# Side-chain substitutions in a minibinder against a Lactobacillales thioredoxin family protein

Target sequence: MIYPNSVEELATYVEKGKNVFFFTADWCGDCRFIKPVMPEIEEAFPAFQFIEVDRDQFIDVAAEWNIFGIPSFVVIEHGQELG

Starting binder, 94 residues: NLKKKLKKLVKKLKKELKKNPLKGASVTLKSKFEIDSETIKITLDFYLHNVKNKDEIEKIIRKYITKIIIEAIEEAAITGAKIQFSIRPHYKNQ

Folding the sequences together gives this model.
């Protein structure tokens, strides 16, 4: 699991590769059932990077991406730079 | 389609939850799937009455939550849909 420290780092994952963005927060009760199973889910998608995004730390990103509830997942895949 | 796959997983989950021979205990699952090209919203309500083996029940739930999330991610990788989960346990002890 990757824990980004800046919007610039997040942008690099949006622009390249196969990425799953997992939106969470410390106050997320439903995440109690999902966080423990994340290692198994990551193993099921070895070609994808999993990026945990704290919604409160990245609130502007969450708003831009229309994240209205957590936990949420966004899959962004840019496997080729030349189409 | 995703909704059909999720219904099959929920059916299997319900069957596993009923295999626990706990006298006086019950586990009921209600599910709702709101799926379109932009959104995959999955709601699971678990009604747990007189359950004494919470750890065993939650282990079964996590097993199927894992399978459900995997199916949702596979679909979202094709469609670009956003995935949202609501997982609500309702514990009652009498």

The site was largely hydrophobic. The binder's second helix lay across target F33, V37, I41, F45 and V75, while its third strand formed backbone hydrogen bonds with target P71 and F73. All structures and binding effects described here were computed, not observed. Each round modified the reference, meaning the best design so far, and all substitutions refer to the binder.

## The helix and its neighbouring strand

In round 1, the model suggested that R62Q+I70K+E74D+Q84N likely had no effect on binding. Q62 removed a positive charge near target R32, K70 formed a salt bridge with target E40, and D74 stayed against target F45. N84 hydrogen-bonded to target G69, P71 and S72. These polar gains brought no net benefit, and the starting design remained the reference.

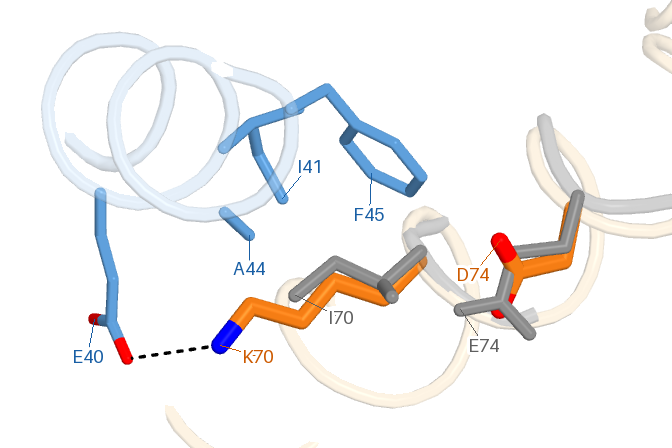
I70K and E74D beside target E40, I41, A44 and F45, with old side chains gray, new ones orange and target residues blue. In every panel, a dashed line is a polar contact in that particular model; a bond that most other predictions lack is treated as absent in the text.

For I57V+F85L in round 2, predicted affinity held steady. Position 57 made no lasting target contact. L85 preserved the packing against target I34 and F73 and the backbone bond to P71, so an aromatic ring appeared dispensable there. Neither substitution was kept.

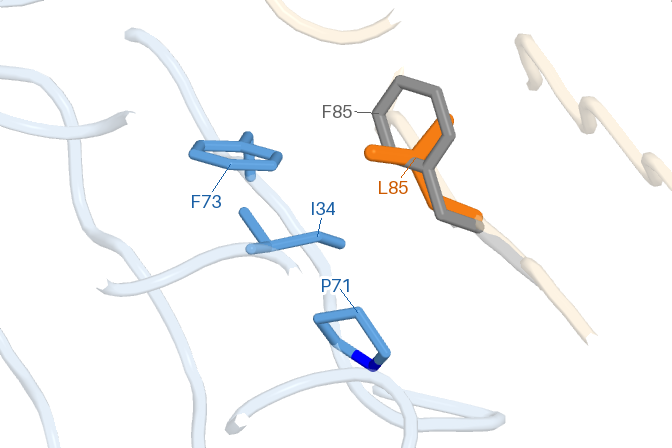
F85L with target I34, P71 and F73.

The round 3 variant, I73M+A81W, was expected to bind less tightly than the reference and was discarded. Binder I73 had sat among target V20, F45, F50 and F73; methionine reached I41 but lost F73. W81 only grazed target V75, and binder residues 82 to 84 lost packing contacts. Either larger side chain could have unsettled the strand.

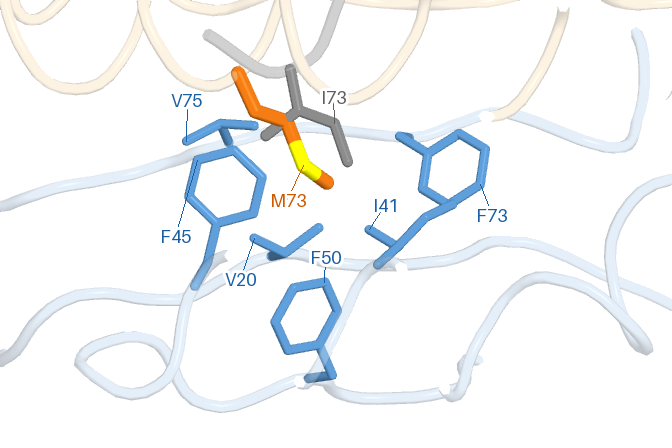
I73M with target V20, I41, F45, F50, F73 and V75.

Incorporating A76L+I87V in round 4 reduced predicted affinity, and the pair was dropped. L76 touched target V75, as alanine had, so its bulk added no new partner. The shorter V87 retained target F33 and the backbone bond to D30 but no longer reached I34. Crowding at 76 or thinner packing at 87 may have been responsible.

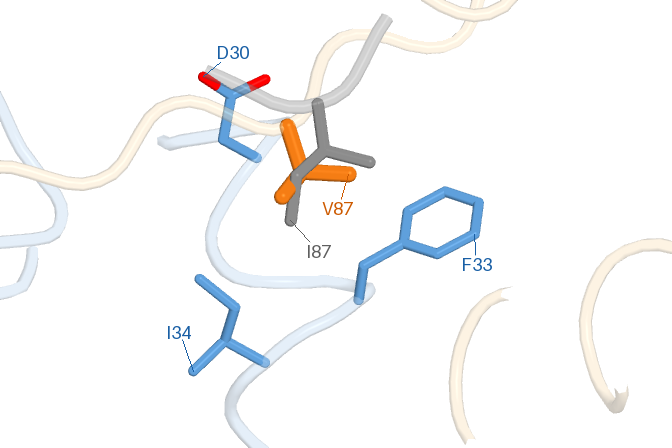
I87V with target D30, F33 and I34.

In round 5, introducing I73F+A76M+A77V+P89M decreased computed affinity, leaving the reference unchanged. Binder F73 added target I41, M76 added target V20, V77 settled against target F48, and M89 stayed on target F33. Binder I69, however, lost target F73. The enlarged helix face may have fitted less well despite its extra contacts.

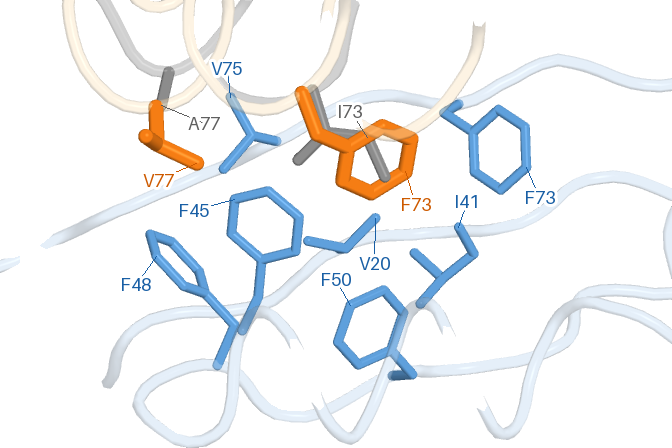
I73F and A77V with target V20, I41, F45, F48, F50, F73 and V75.

## The two ends of the helix

According to the model, R62L+F85L likely enhanced binding in round 6, and this variant became the reference. R62 had lain near the like-charged target R32, whereas L62 packed against target F33 and V37. L85 kept its backbone bond but lost its packing, and the salt bridge between binder E58 and target R32 disappeared.

Because F85L had been part of a neutral pair, R62L was the likelier contributor, although it was never tested alone. Glutamine had also removed the charge without a net gain, suggesting that leucine's hydrophobicity mattered.

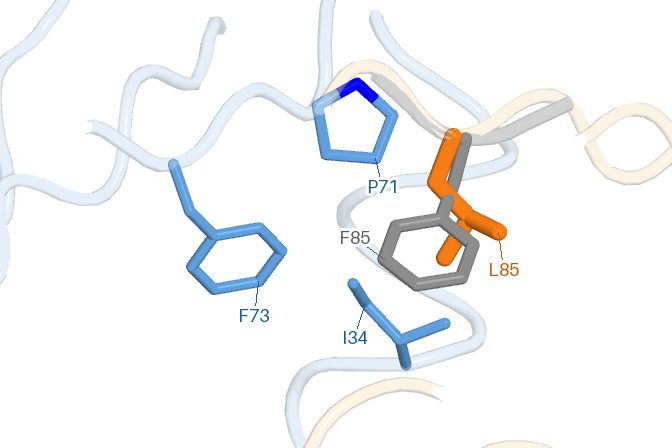
F85L with target I34, P71 and F73.

For D36T+E58D+I65V+A77Y in round 7, predicted affinity improved, and all four substitutions were carried forward. T36 made no stable contact, D58 stayed on target F33, and V65 remained marginal to target I34. The clearest change was at 77, where alanine had scarcely reached the target. Tyrosine packed against target F48, V75 and E77 and hydrogen-bonded to that glutamate. A ring with a hydroxyl plausibly suited this mixed surface, but its contribution was not isolated.

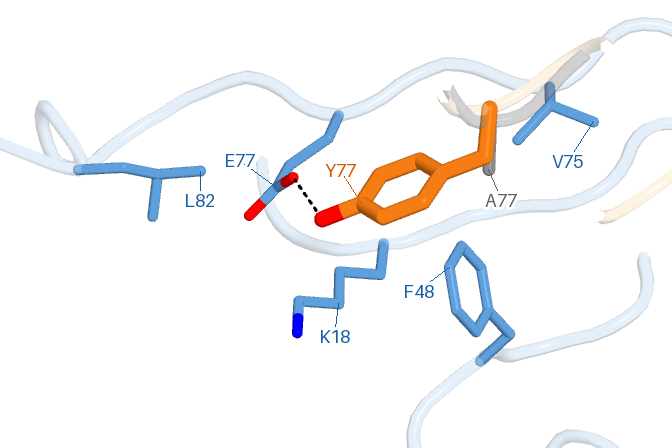
A77Y with target K18, F48, V75, E77 and L82.

## The rim and outlying positions

The round 8 variant, K18E+P89M, was expected to bind about as tightly as the reference and was not adopted. Position 18 lay outside the interface, and methionine replaced proline against target F33. Nearby, binder L85 exchanged packing on target F73 for I34 and P71.

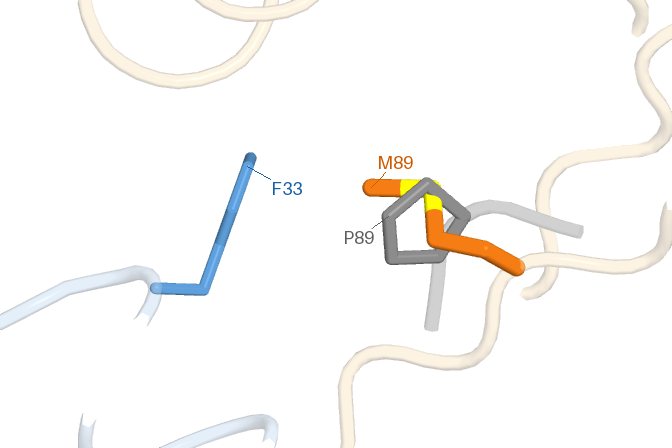
P89M with target F33.

Incorporating S31P+Y47D in round 9 did not alter predicted affinity. Neither position engaged the target before or after, consistent with that result, and the reference stood.

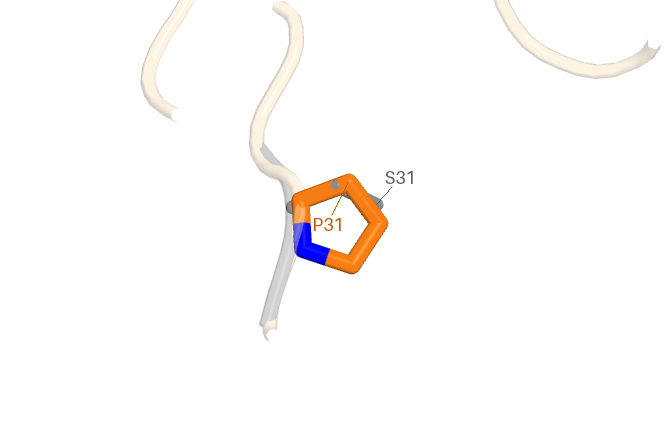
S31P, with no target residue close enough to be drawn.

## The hydrophobic centre and its borders

In round 10, introducing I70L+I73F+E74K+I87V sharply decreased computed affinity, and the variant was discarded. L70 traded target A44 for I41, binder F73 added target I41 and F73, and K74 largely withdrew from target F45. V87 touched target I34 but lost the backbone bond to D30, while binder I83 lost its bond to target S72. Both I73F and I87V had appeared in earlier variants with weaker predictions, making them suspects, though blame could not be assigned.

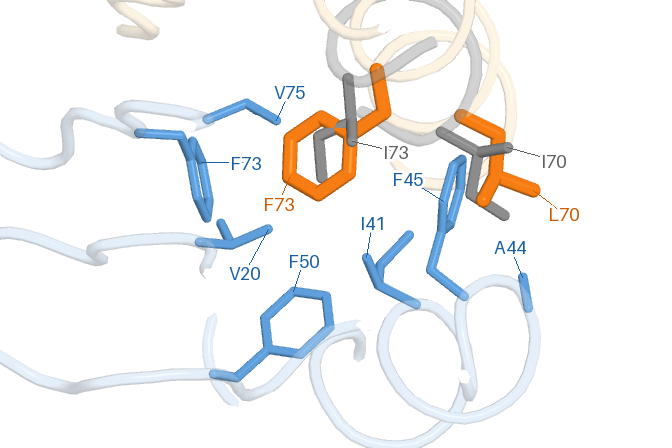
I73F and I70L with target V20, I41, A44, F45, F50, F73 and V75.

The model indicated that I61L+E74Q+Y77M+S86R likely left binding unchanged in round 11, so none was kept. L61 and Q74 preserved contacts with target F33 and F45, respectively. R86 hardly touched target D30, although binder R88 formed a salt bridge with it. M77 lost the hydrogen bond to target E77 but covered F45, F48 and V75, suggesting that the bond was replaceable.

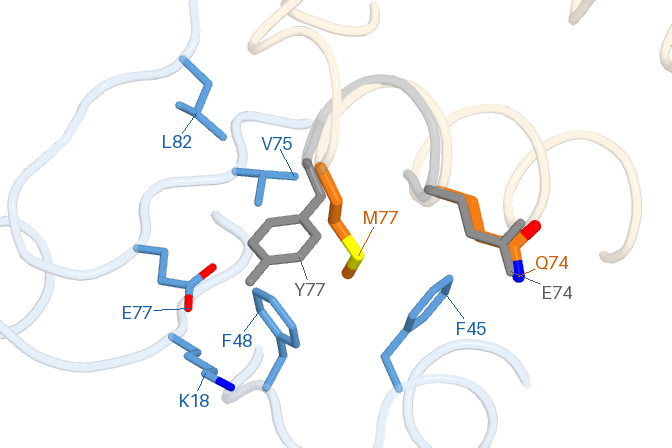
Y77M and E74Q with target K18, F45, F48, V75, E77 and L82.

For I61L+I83V in round 12, predicted affinity stayed level, and the reference was retained. L61 again rested on target F33. V83 kept the packing on target F73 and the backbone bonds to S72 and F73, as might be expected of another strand-favoring, β-branched residue.

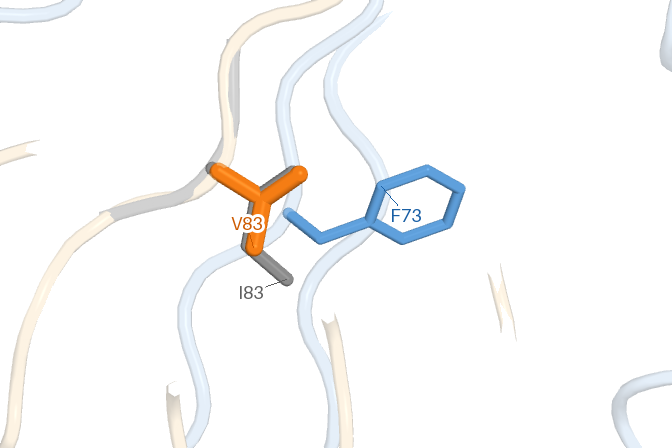
I83V with target F73.

The round 13 variant, Y77V+I87W, was expected to bind far less tightly and was dropped. V77 kept only target F48, giving up V75 and E77. W87 added packing and a hydrogen bond to target D30, but binder P89 lost target F33 and binder I83 lost its bond to target S72. The bulky indole may have disturbed the strand, with reduced coverage at 77 possibly contributing.

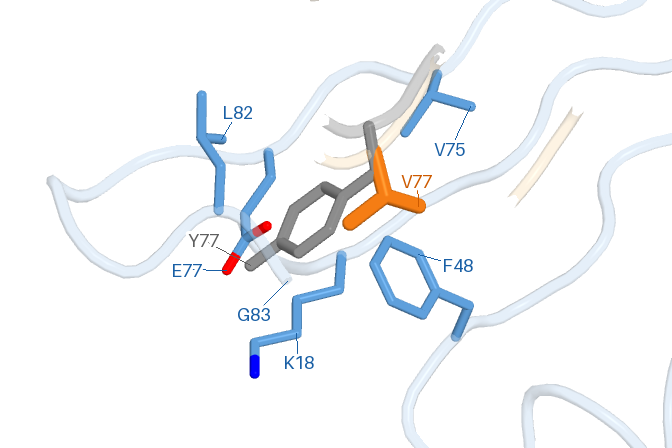
Y77V with target K18, F48, V75, E77, L82 and G83.

## Polar positions around the site

Incorporating E16D+H90N in round 14 made no appreciable difference to predicted affinity. Neither the old nor the new residues held a target contact, and the pair was set aside.

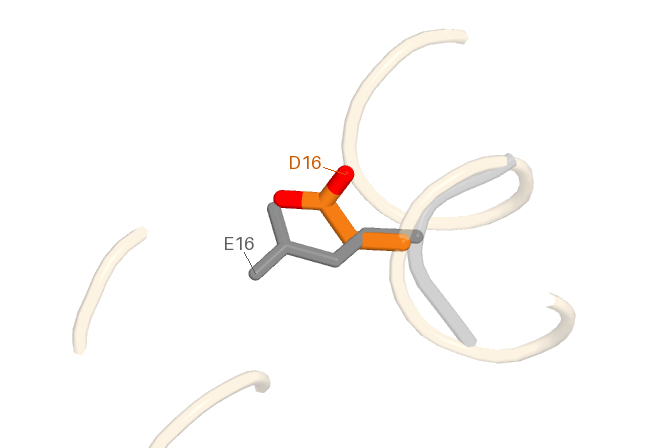
E16D, with no target residue near enough to be shown.

In round 15, introducing E74D+Y77Q left computed affinity essentially unchanged, and the reference stood. D74 stayed on target F45, while Q77 retained only target F48, and binder I83 lost its bond to target S72. The contacts did not explain this tolerance. Since similar losses had occurred in round 13, I87W became the likelier cause of that decline.

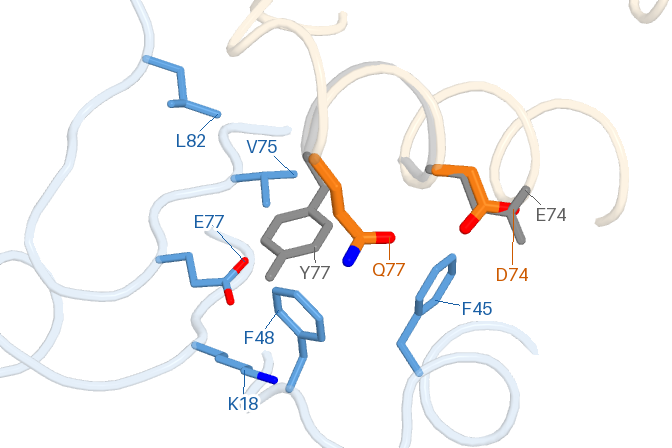
Y77Q and E74D with target K18, F45, F48, V75, E77 and L82.

By the model's account, I61E+K82R+Q84N+P89K likely had no effect on binding in round 16, and it was not adopted. E61 mostly lost target F33, whereas K89 maintained contact with it. R82 kept target V74 but gave up the hydrogen bond to the W65 backbone. N84 again bonded to target G69, P71 and S72, possibly offsetting these losses.

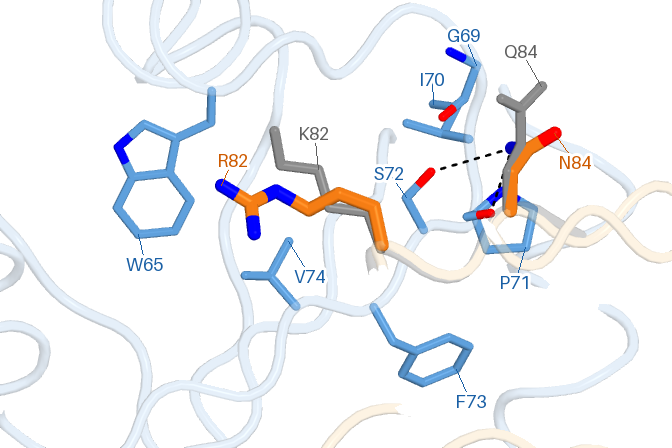
K82R and Q84N with target W65, G69, I70, P71, S72, F73 and V74.

## What the target favors

The best design was the round 7 reference, carrying D36T+E58D+R62L+I65V+A77Y+F85L. It was predicted to bind far better than the starting design, with a confidently modelled interface.

Its sequence was: NLKKKLKKLVKKLKKELKKNPLKGASVTLKSKFEITSETIKITLDFYLHNVKNKDEIDKIILKYVTKIIIEAIEEAYITGAKIQLSIRPHYKNQ

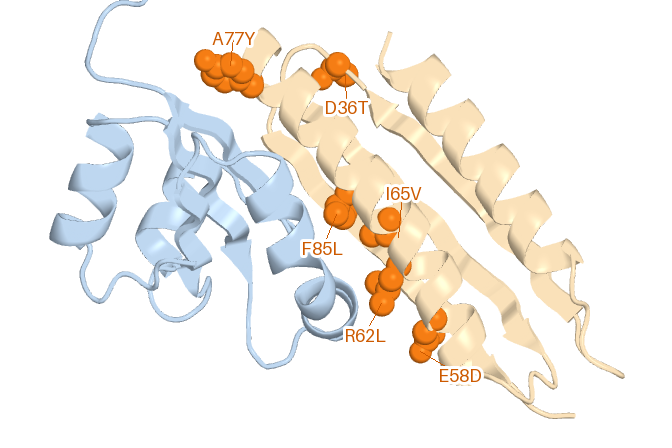
The final complex, with the target pale blue, the binder pale orange and side chains differing from the start as orange spheres.

The predictions favored a hydrophobic helix face beside a strand anchored by backbone hydrogen bonds. On the binder helix, this meant leucine at 62 against target F33 and V37, isoleucines at 69, 70 and 73 over the patch around target I41, F45 and F50, and alanine at 76 against target V75. Tyrosine at 77 fitted beside target F48, although variants with methionine or glutamine fared similarly. On the strand, aliphatic residues at 83, 85 and 87 suited target F73 and F33 while their backbones bonded to target S72, F73, P71 and D30.

The predictions argued against enlarging binder positions 73 or 76 and against replacing I87. Every variant doing so fared worse, although each also carried other substitutions. Positions 61 and 89 tolerated varied side chains, and added salt bridges or hydrogen bonds around the rim did not reliably improve predicted binding.